# Fitting a helical minibinder to a cytochrome c5 family protein

How can a binder grip a surface with few large hydrophobic side chains? This site on a cytochrome c5 family protein from Oceanospirillaceae is a helical stretch and neighboring loops, made largely of small residues, prolines and lysines. A partner must pack against modest nonpolar patches without leaving buried polar groups unpaired.

Target sequence: MKKIIKLAMTVLIFAAPFGVQADGQAIYDKHCKGCHVAGVGNAPKPGDAASWEARIAKGEDAMLAVVVAGKGAMPPKGTCATCDETTLRAAINVLISQ

Starting binder, 91 residues: QRFREYLRLLLSGSRRSLRRLRREIRRFFRRIGDARKGRVLAQLLDVLADDPDEDVRESAARQFAVHIDWLSSEEAKERIRELLEEAAQQQ

Co-folded model of the target and the binder:
Amino acid sequence: MKKIIKLAMTVLIFAAPFGVQADGQAIYDKHCKGCHVAGVGNAPKPGDAASWEARIAKGEDAMLAVVVAGKGAMPPKGTCATCDETTLRAAINVLISQ
Amino acid sequence: QRFREYLRLLLSGSRRSLRRLRREIRRFFRRIGDARKGRVLAQLLDVLADDPDEDVRESAARQFAVHIDWLSSEEAKERIRELLEEAAQQQ
Repeated sequence: MKKIIKLAMTVLIFAAPFGVQADGQAIYDKHCKGCHVAGVGNAPKPGDAASWEARIAKGEDAMLAVVVAGKGAMPPKGTCATCDETTLRAAINVLISQ
Repeated sequence: QRFREYLRLLLSGSRRSLRRLRREIRRFFRRIGDARKGRVLAQLLDVLADDPDEDVRESAARQFAVHIDWLSSEEAKERIRELLEEAAQQQ
């Protein structure tokens, strides 16, 4: 029972929101990666748990609001003017899950 | 149209021409009292010139091109366009 549930959830994760996951990765690669990987303008780096802990603790809605408004060297929506909030949220999840 | 032209110029730039562009941008923005914007643009050029990951370099070039359009000063935009064109002519 538990093994079957784990396999089903894994398949659903890969299959169900694939379009949303693919959009998030593409947006991250195009709009976020160039600054965040190198820490341009003090951007918190992917995989730097210490840099992200306080931001993640404030919640996904708080992080989204910062991205939408822009902050310091980060432009509004990370330069993705056509991105809606669902797409930006997907890109944030790619950024913080590394 | 200008975004793609800038992107093309940046990605075709030699490491030497990108580092010259970096110095000229830092000099210009210090001169006009906006050293912070100059530092961000220079950091993007450092990434474009030196990062081992091609995807990171390409994203940095895109971010640089977008940041040009974001400059509030038309004089600063024109100066950066001039510097980009000079860098492209110098190989």

The binder meets the site with its third and fourth helices. Each variant makes one replacement in the working design, the best so far, and is compared with it. Every structure and outcome here is a computer prediction, not a laboratory measurement.

## 1. Ser59 to Lys

Ser59, on the binder's fourth helix, hydrogen-bonds to the target backbone at Asp29, Lys30 and Gly34 and packs against Lys33. Lysine here is predicted to be strongly deleterious. The variant has no reliable binding pose, probably because a long side chain cannot fit where serine nestles against the backbone. Ser59 stays.

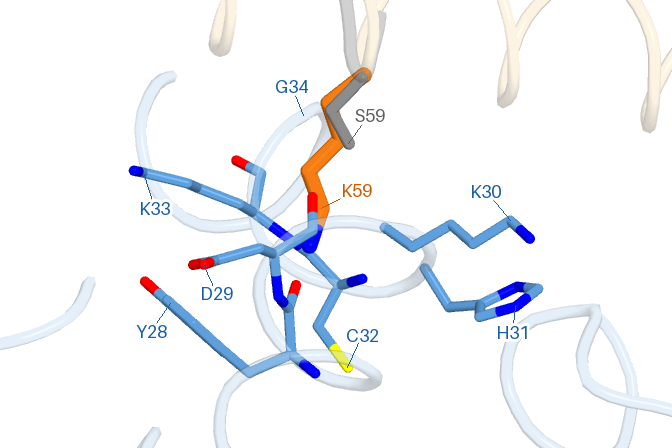
Ser59 to Lys, overlaid on the earlier pose near target Asp29 to Gly34, with the old side chain gray, the new one orange and target residues blue. The close-ups each come from a single predicted structure, whose polar contacts are dashed; the discussion ignores those that don't recur across predictions.

## 2. Arg62 to Phe

One turn along, binder Arg62 only grazes target Lys30. Phenylalanine is predicted to stabilize the complex and enters the working design. Its ring packs against target Lys30 and His31. A flat, uncharged face plausibly suits the lysine's hydrocarbon stem and the histidine ring better than another positive charge does.

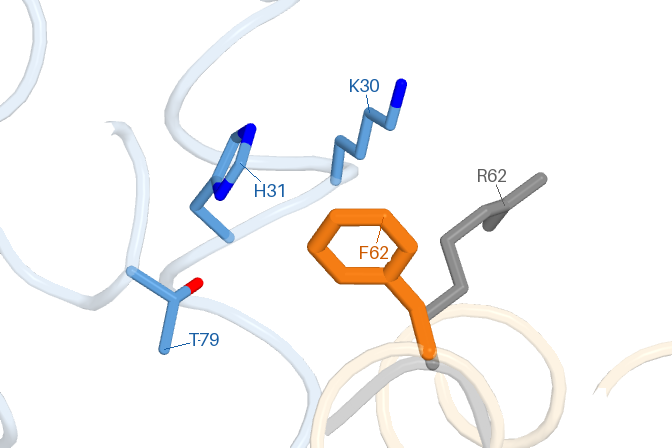
Arg62 to Phe, with target Lys30, His31 and Thr79.

## 3. Gln43 to Ile

On the binder's third helix, Gln43 packs against target Val40 and hydrogen-bonds to the backbone of Gly41. The change to isoleucine is predicted to destabilize the complex severely, and Gln43 is kept. No dependable pose emerges. Isoleucine cannot make the side-chain hydrogen bond, which may be an important anchor.

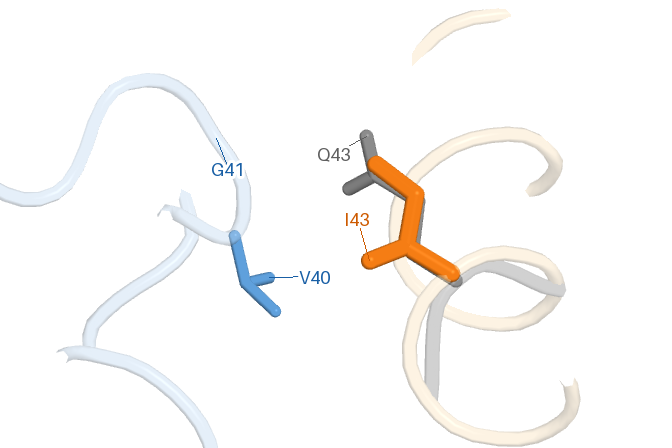
Gln43 to Ile, with target Val40 and Gly41.

## 4. Phe62 to Leu

Binder Phe62 rests on target Lys30 and His31. Exchanging it for leucine is predicted to be neutral, so Phe62 remains. Leucine touches the same residues, and binder Asp55 gains a salt bridge to target Lys33. In this setting, a branched hydrophobic side chain seems able to stand in for the ring.

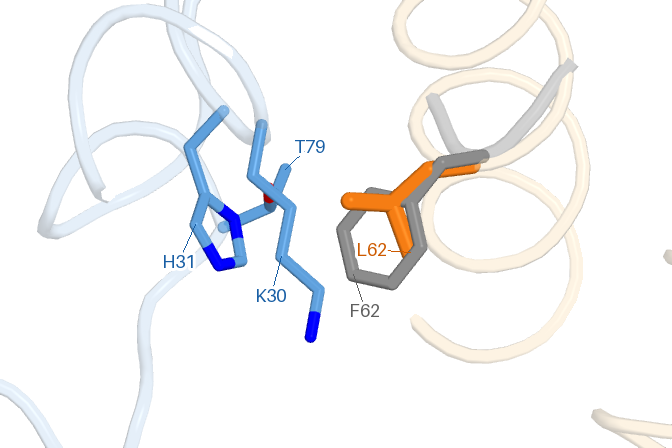
Phe62 to Leu, with target Lys30, His31 and Thr79.

## 5. Trp70 to Tyr

Farther along the fourth helix, binder Trp70 lies against target Ala73, Pro75 and Pro76. Tyrosine is predicted to be beneficial and is carried forward.

The new ring packs on target Thr79. Meanwhile, binder Gln63 loses contact with target Cys35, and binder His67 loses its hydrogen bond to the backbone of target Ala73. These contacts do not explain the gain, though a smaller ring with a polar tip may suit this loop.

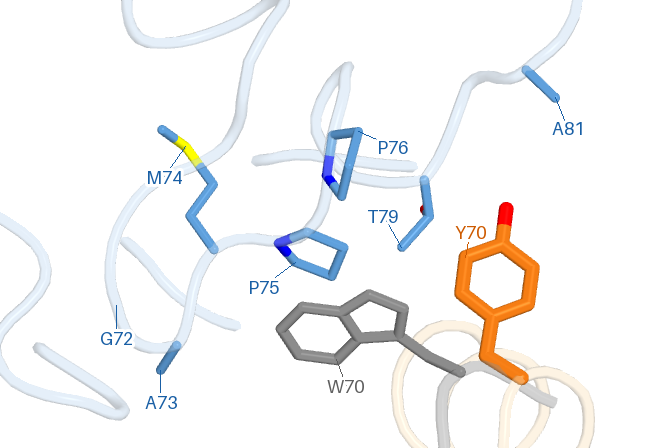
Trp70 to Tyr, with target Ala73, Pro75, Pro76 and Thr79.

## 6. Val56 to Ser

Binder Val56 packs against target Lys33 and Val37. With serine in its place, the predicted effect is neutral, and valine is retained.

Serine only brushes that patch, and binder Ser59 loses its contacts with target Asp29 and Lys33. Binder Asp55 also nears the like-charged target Asp29. These costs may be offset as binder Asp53 forms a salt bridge with target Lys33 and binder Gln63 regains target Cys35.

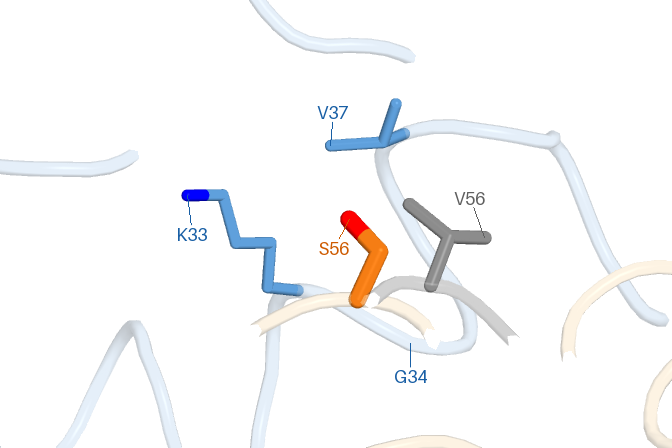
Val56 to Ser, with target Lys33, Gly34 and Val37.

## 7. Phe62 to Arg

This variant returns arginine to binder position 62, where phenylalanine covers target Lys30 and His31. The reversal is predicted to be highly deleterious and is discarded. Arginine reaches Lys30 but not His31, so lost packing and a positive charge beside the lysine are both likely causes.

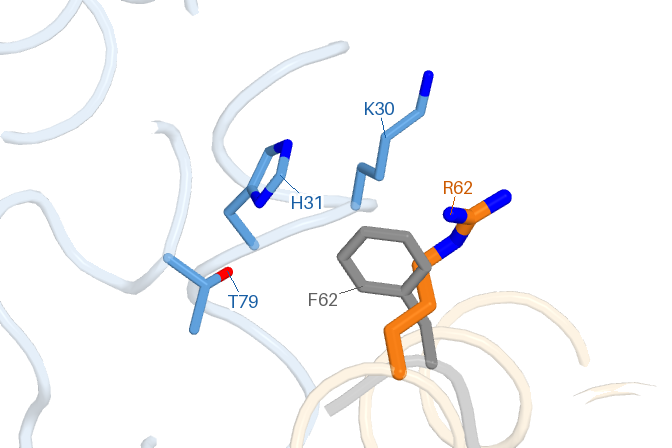
Phe62 to Arg, with target Lys30, His31 and Thr79.

## 8. Gln43 to Leu

Leucine now replaces binder Gln43, which touches target Val40 and bonds to the Gly41 backbone. Marked destabilization is predicted, so glutamine stays. Again, no credible pose is found. Leucine is closer to glutamine in shape than isoleucine is, which points to the missing amide as the shared problem.

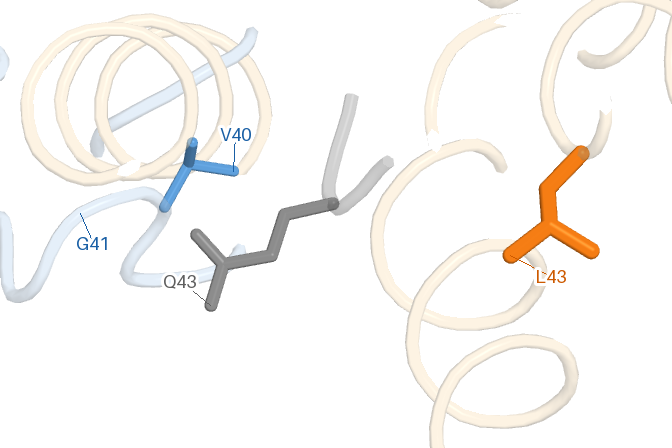
Gln43 to Leu, overlaid on the earlier pose, with target Val40 and Gly41.

## 9. Phe62 to Met

Methionine takes the place of the binder's Phe62 ring against target Lys30 and His31. It is predicted to destabilize the complex greatly, and Phe62 is kept. Methionine packs on the same residues, so contacts alone cannot account for the drop. Its flexibility may be costly; being hydrophobic is apparently not enough.

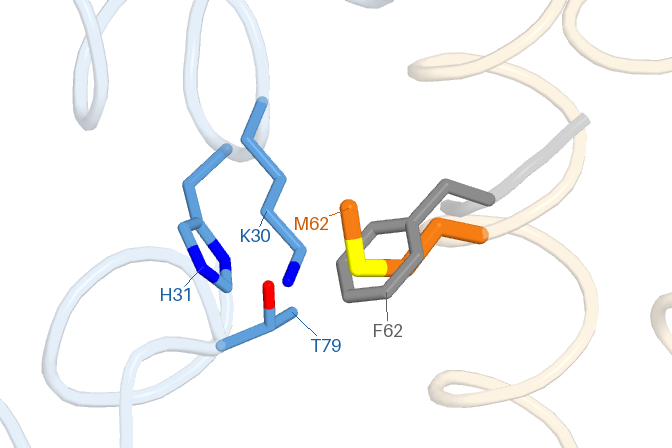
Phe62 to Met, with target Lys30, His31 and Thr79.

## 10. Ser59 to Tyr

Binder Ser59, hydrogen-bonded to the backbone of the target helix, becomes tyrosine. This replacement is predicted to be severely deleterious and is dropped. The binder has no well-defined placement. Tyrosine keeps a hydroxyl but holds it far out on a bulky ring, so, as with lysine, crowding is the likely cause.

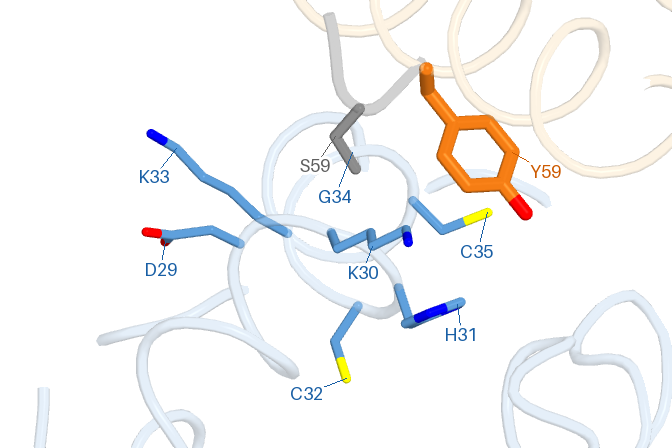
Ser59 to Tyr, with target Asp29 through Cys35.

## 11. Tyr70 to Phe

Binder Tyr70 packs on target Thr79, and phenylalanine removes just its hydroxyl. The variant is predicted to be deleterious, leaving Tyr70 in place.

The ring now touches target Pro75 instead. Binder Gln63 and His67 recover their contacts with target Cys35 and Ala73, while binder Asp55 approaches target Asp29. The hydroxyl appears useful, perhaps because the ring's tip faces water, though no hydrogen bond to the target explains it.

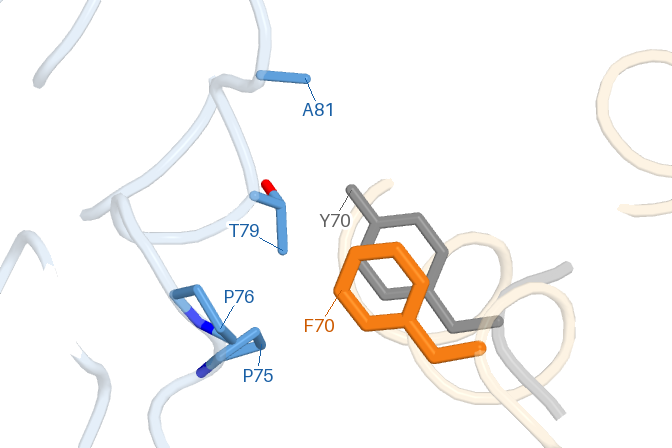
Tyr70 to Phe, with target Pro75, Pro76, Thr79 and Ala81.

## 12. Val66 to Ala

Binder Val66 also contacts target Thr79. Trimming it to alanine is predicted to stabilize the complex, and Ala66 joins the working design.

Alanine still touches Thr79, while binder Val47 gains packing on target Ala38 and binder Gln63 on target His31. Less bulk may let both helices settle closer, and alanine also favors a helix more than valine does.

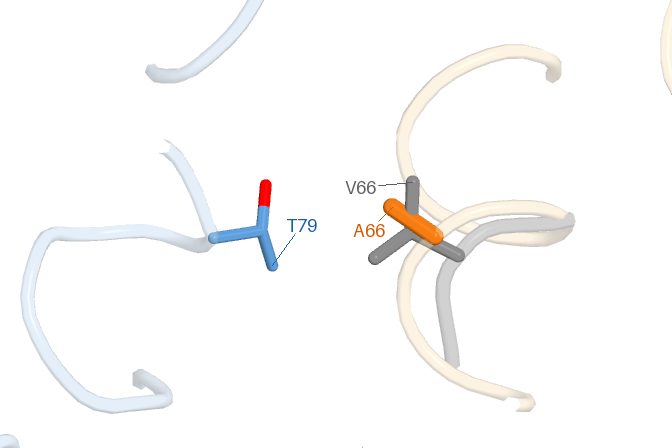
Val66 to Ala, with target Thr79.

## 13. Phe62 to Leu, with Tyr70 and Ala66 present

Leucine again replaces binder Phe62 over target Lys30 and His31. This time it is predicted to be deleterious, and phenylalanine stays.

Leucine keeps both contacts, but binder Gln63 loses its packing on target His31. Gln63 regains target Cys35, and binder His67 bonds again to target Ala73. The altered interface may depend more on the ring, a reminder that a replacement's effect can change with its surroundings.

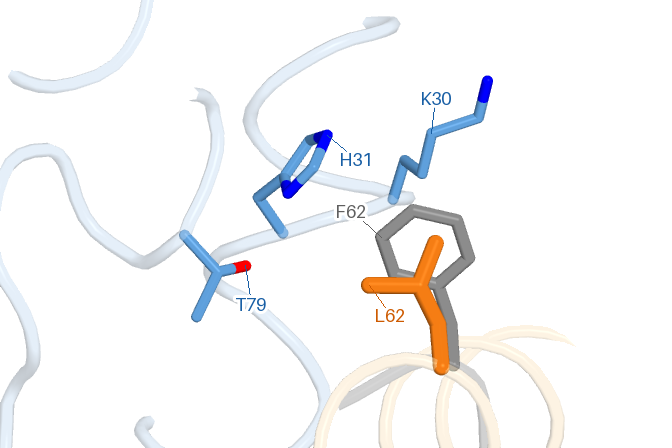
Phe62 to Leu in the later design, with target Lys30, His31 and Thr79.

## 14. Phe62 to Pro

Proline is substituted for binder Phe62, the partner of target Lys30 and His31. The prediction is strongly deleterious, and the variant is set aside.

Proline scarcely reaches Lys30, and the pose shifts. Binder Val47 loses packing on target Ala38, as does binder Gln63 on target His31 and Thr79. Lacking a backbone NH, proline probably distorts the helix as well.

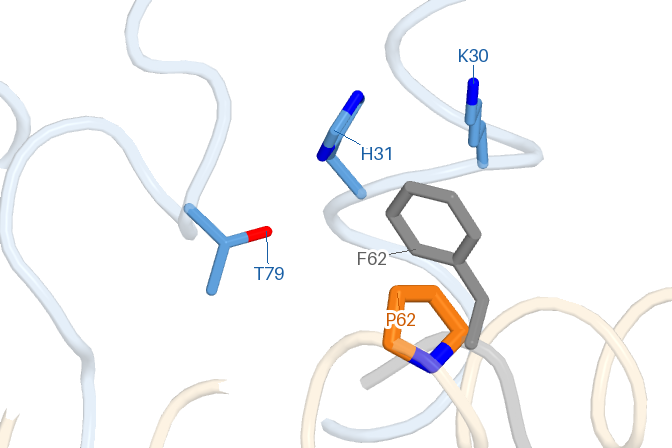
Phe62 to Pro, with target Lys30, His31 and Thr79.

## 15. Tyr70 to Arg

In the working design, binder Tyr70 now spans target Pro75, Pro76 and Thr79. Arginine is predicted to be neutral here, so tyrosine is retained.

Arginine packs only on Pro75, and binder Val47 loses target Ala38. That it matches tyrosine despite less contact, while phenylalanine earlier did not, suggests this position prefers a polar tip.

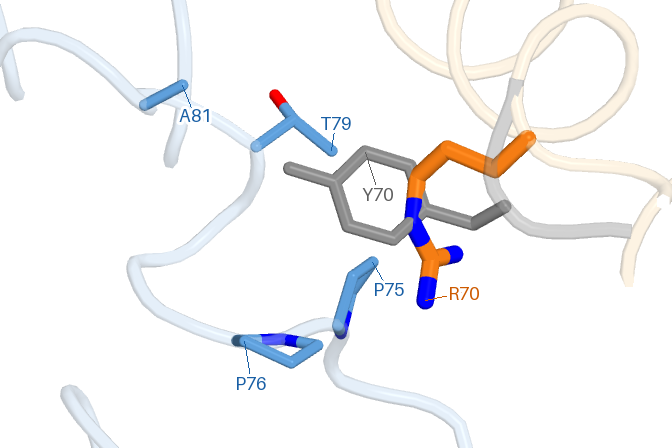
Tyr70 to Arg, with target Pro75, Pro76, Thr79 and Ala81.

## 16. Leu44 to Phe

On the third helix, binder Leu44 packs against target Val40. Enlarging it to phenylalanine is predicted to destabilize the complex substantially, so Leu44 stays. The ring touches target Val40 and Cys35, but binder Val47 loses target Ala38. The extra bulk may wedge the helix away.

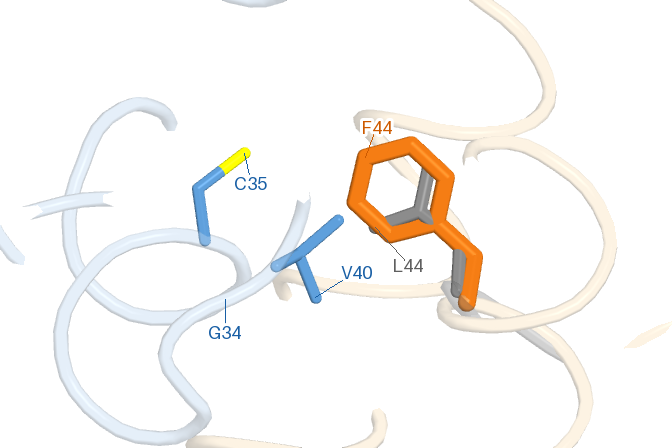
Leu44 to Phe, with target Gly34, Cys35 and Val40.

## What this target wants from a binder

The best design overall carries Arg62 to Phe, Trp70 to Tyr and Val66 to Ala. It is predicted to form a far more stable complex than the starting binder, with a confidently modelled interface.

Final binder: QRFREYLRLLLSGSRRSLRRLRREIRRFFRRIGDARKGRVLAQLLDVLADDPDEDVRESAAFQFAAHIDYLSSEEAKERIRELLEEAAQQQ

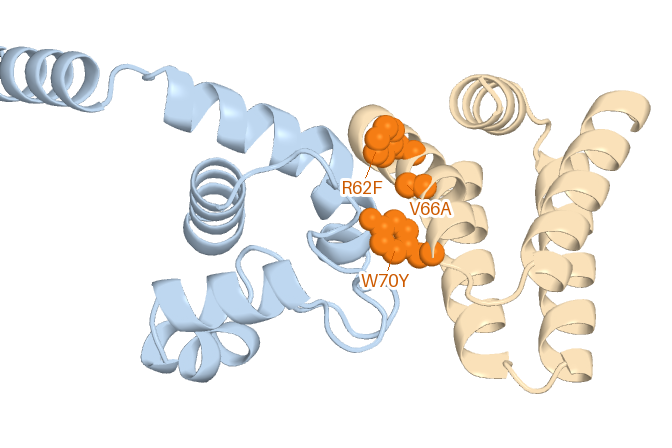
The final complex, with the target pale blue, the binder pale orange and the side chains that differ from the start as orange spheres.

The predictions favor polar side chains that reach the target's backbone: binder Ser59 against the helix from Asp29 to Gly34, and binder Gln43 at Gly41. Binder Gln63, never varied, also bonds to the target backbone at His31 and Gly78, and to Thr79.

Around these, they favor fitted packing. On the binder, that means phenylalanine at 62 over target Lys30 and His31, leucine at 44 against target Val40, and a small alanine at 66 beside target Thr79. Position 70, on the target's proline-containing loop, does best with a polar-tipped tyrosine or arginine, while position 56 tolerates valine or serine.

The changes predicted to cost most are bulk at binder positions 59 and 44, a purely hydrophobic side chain at 43, and arginine, methionine or proline at 62.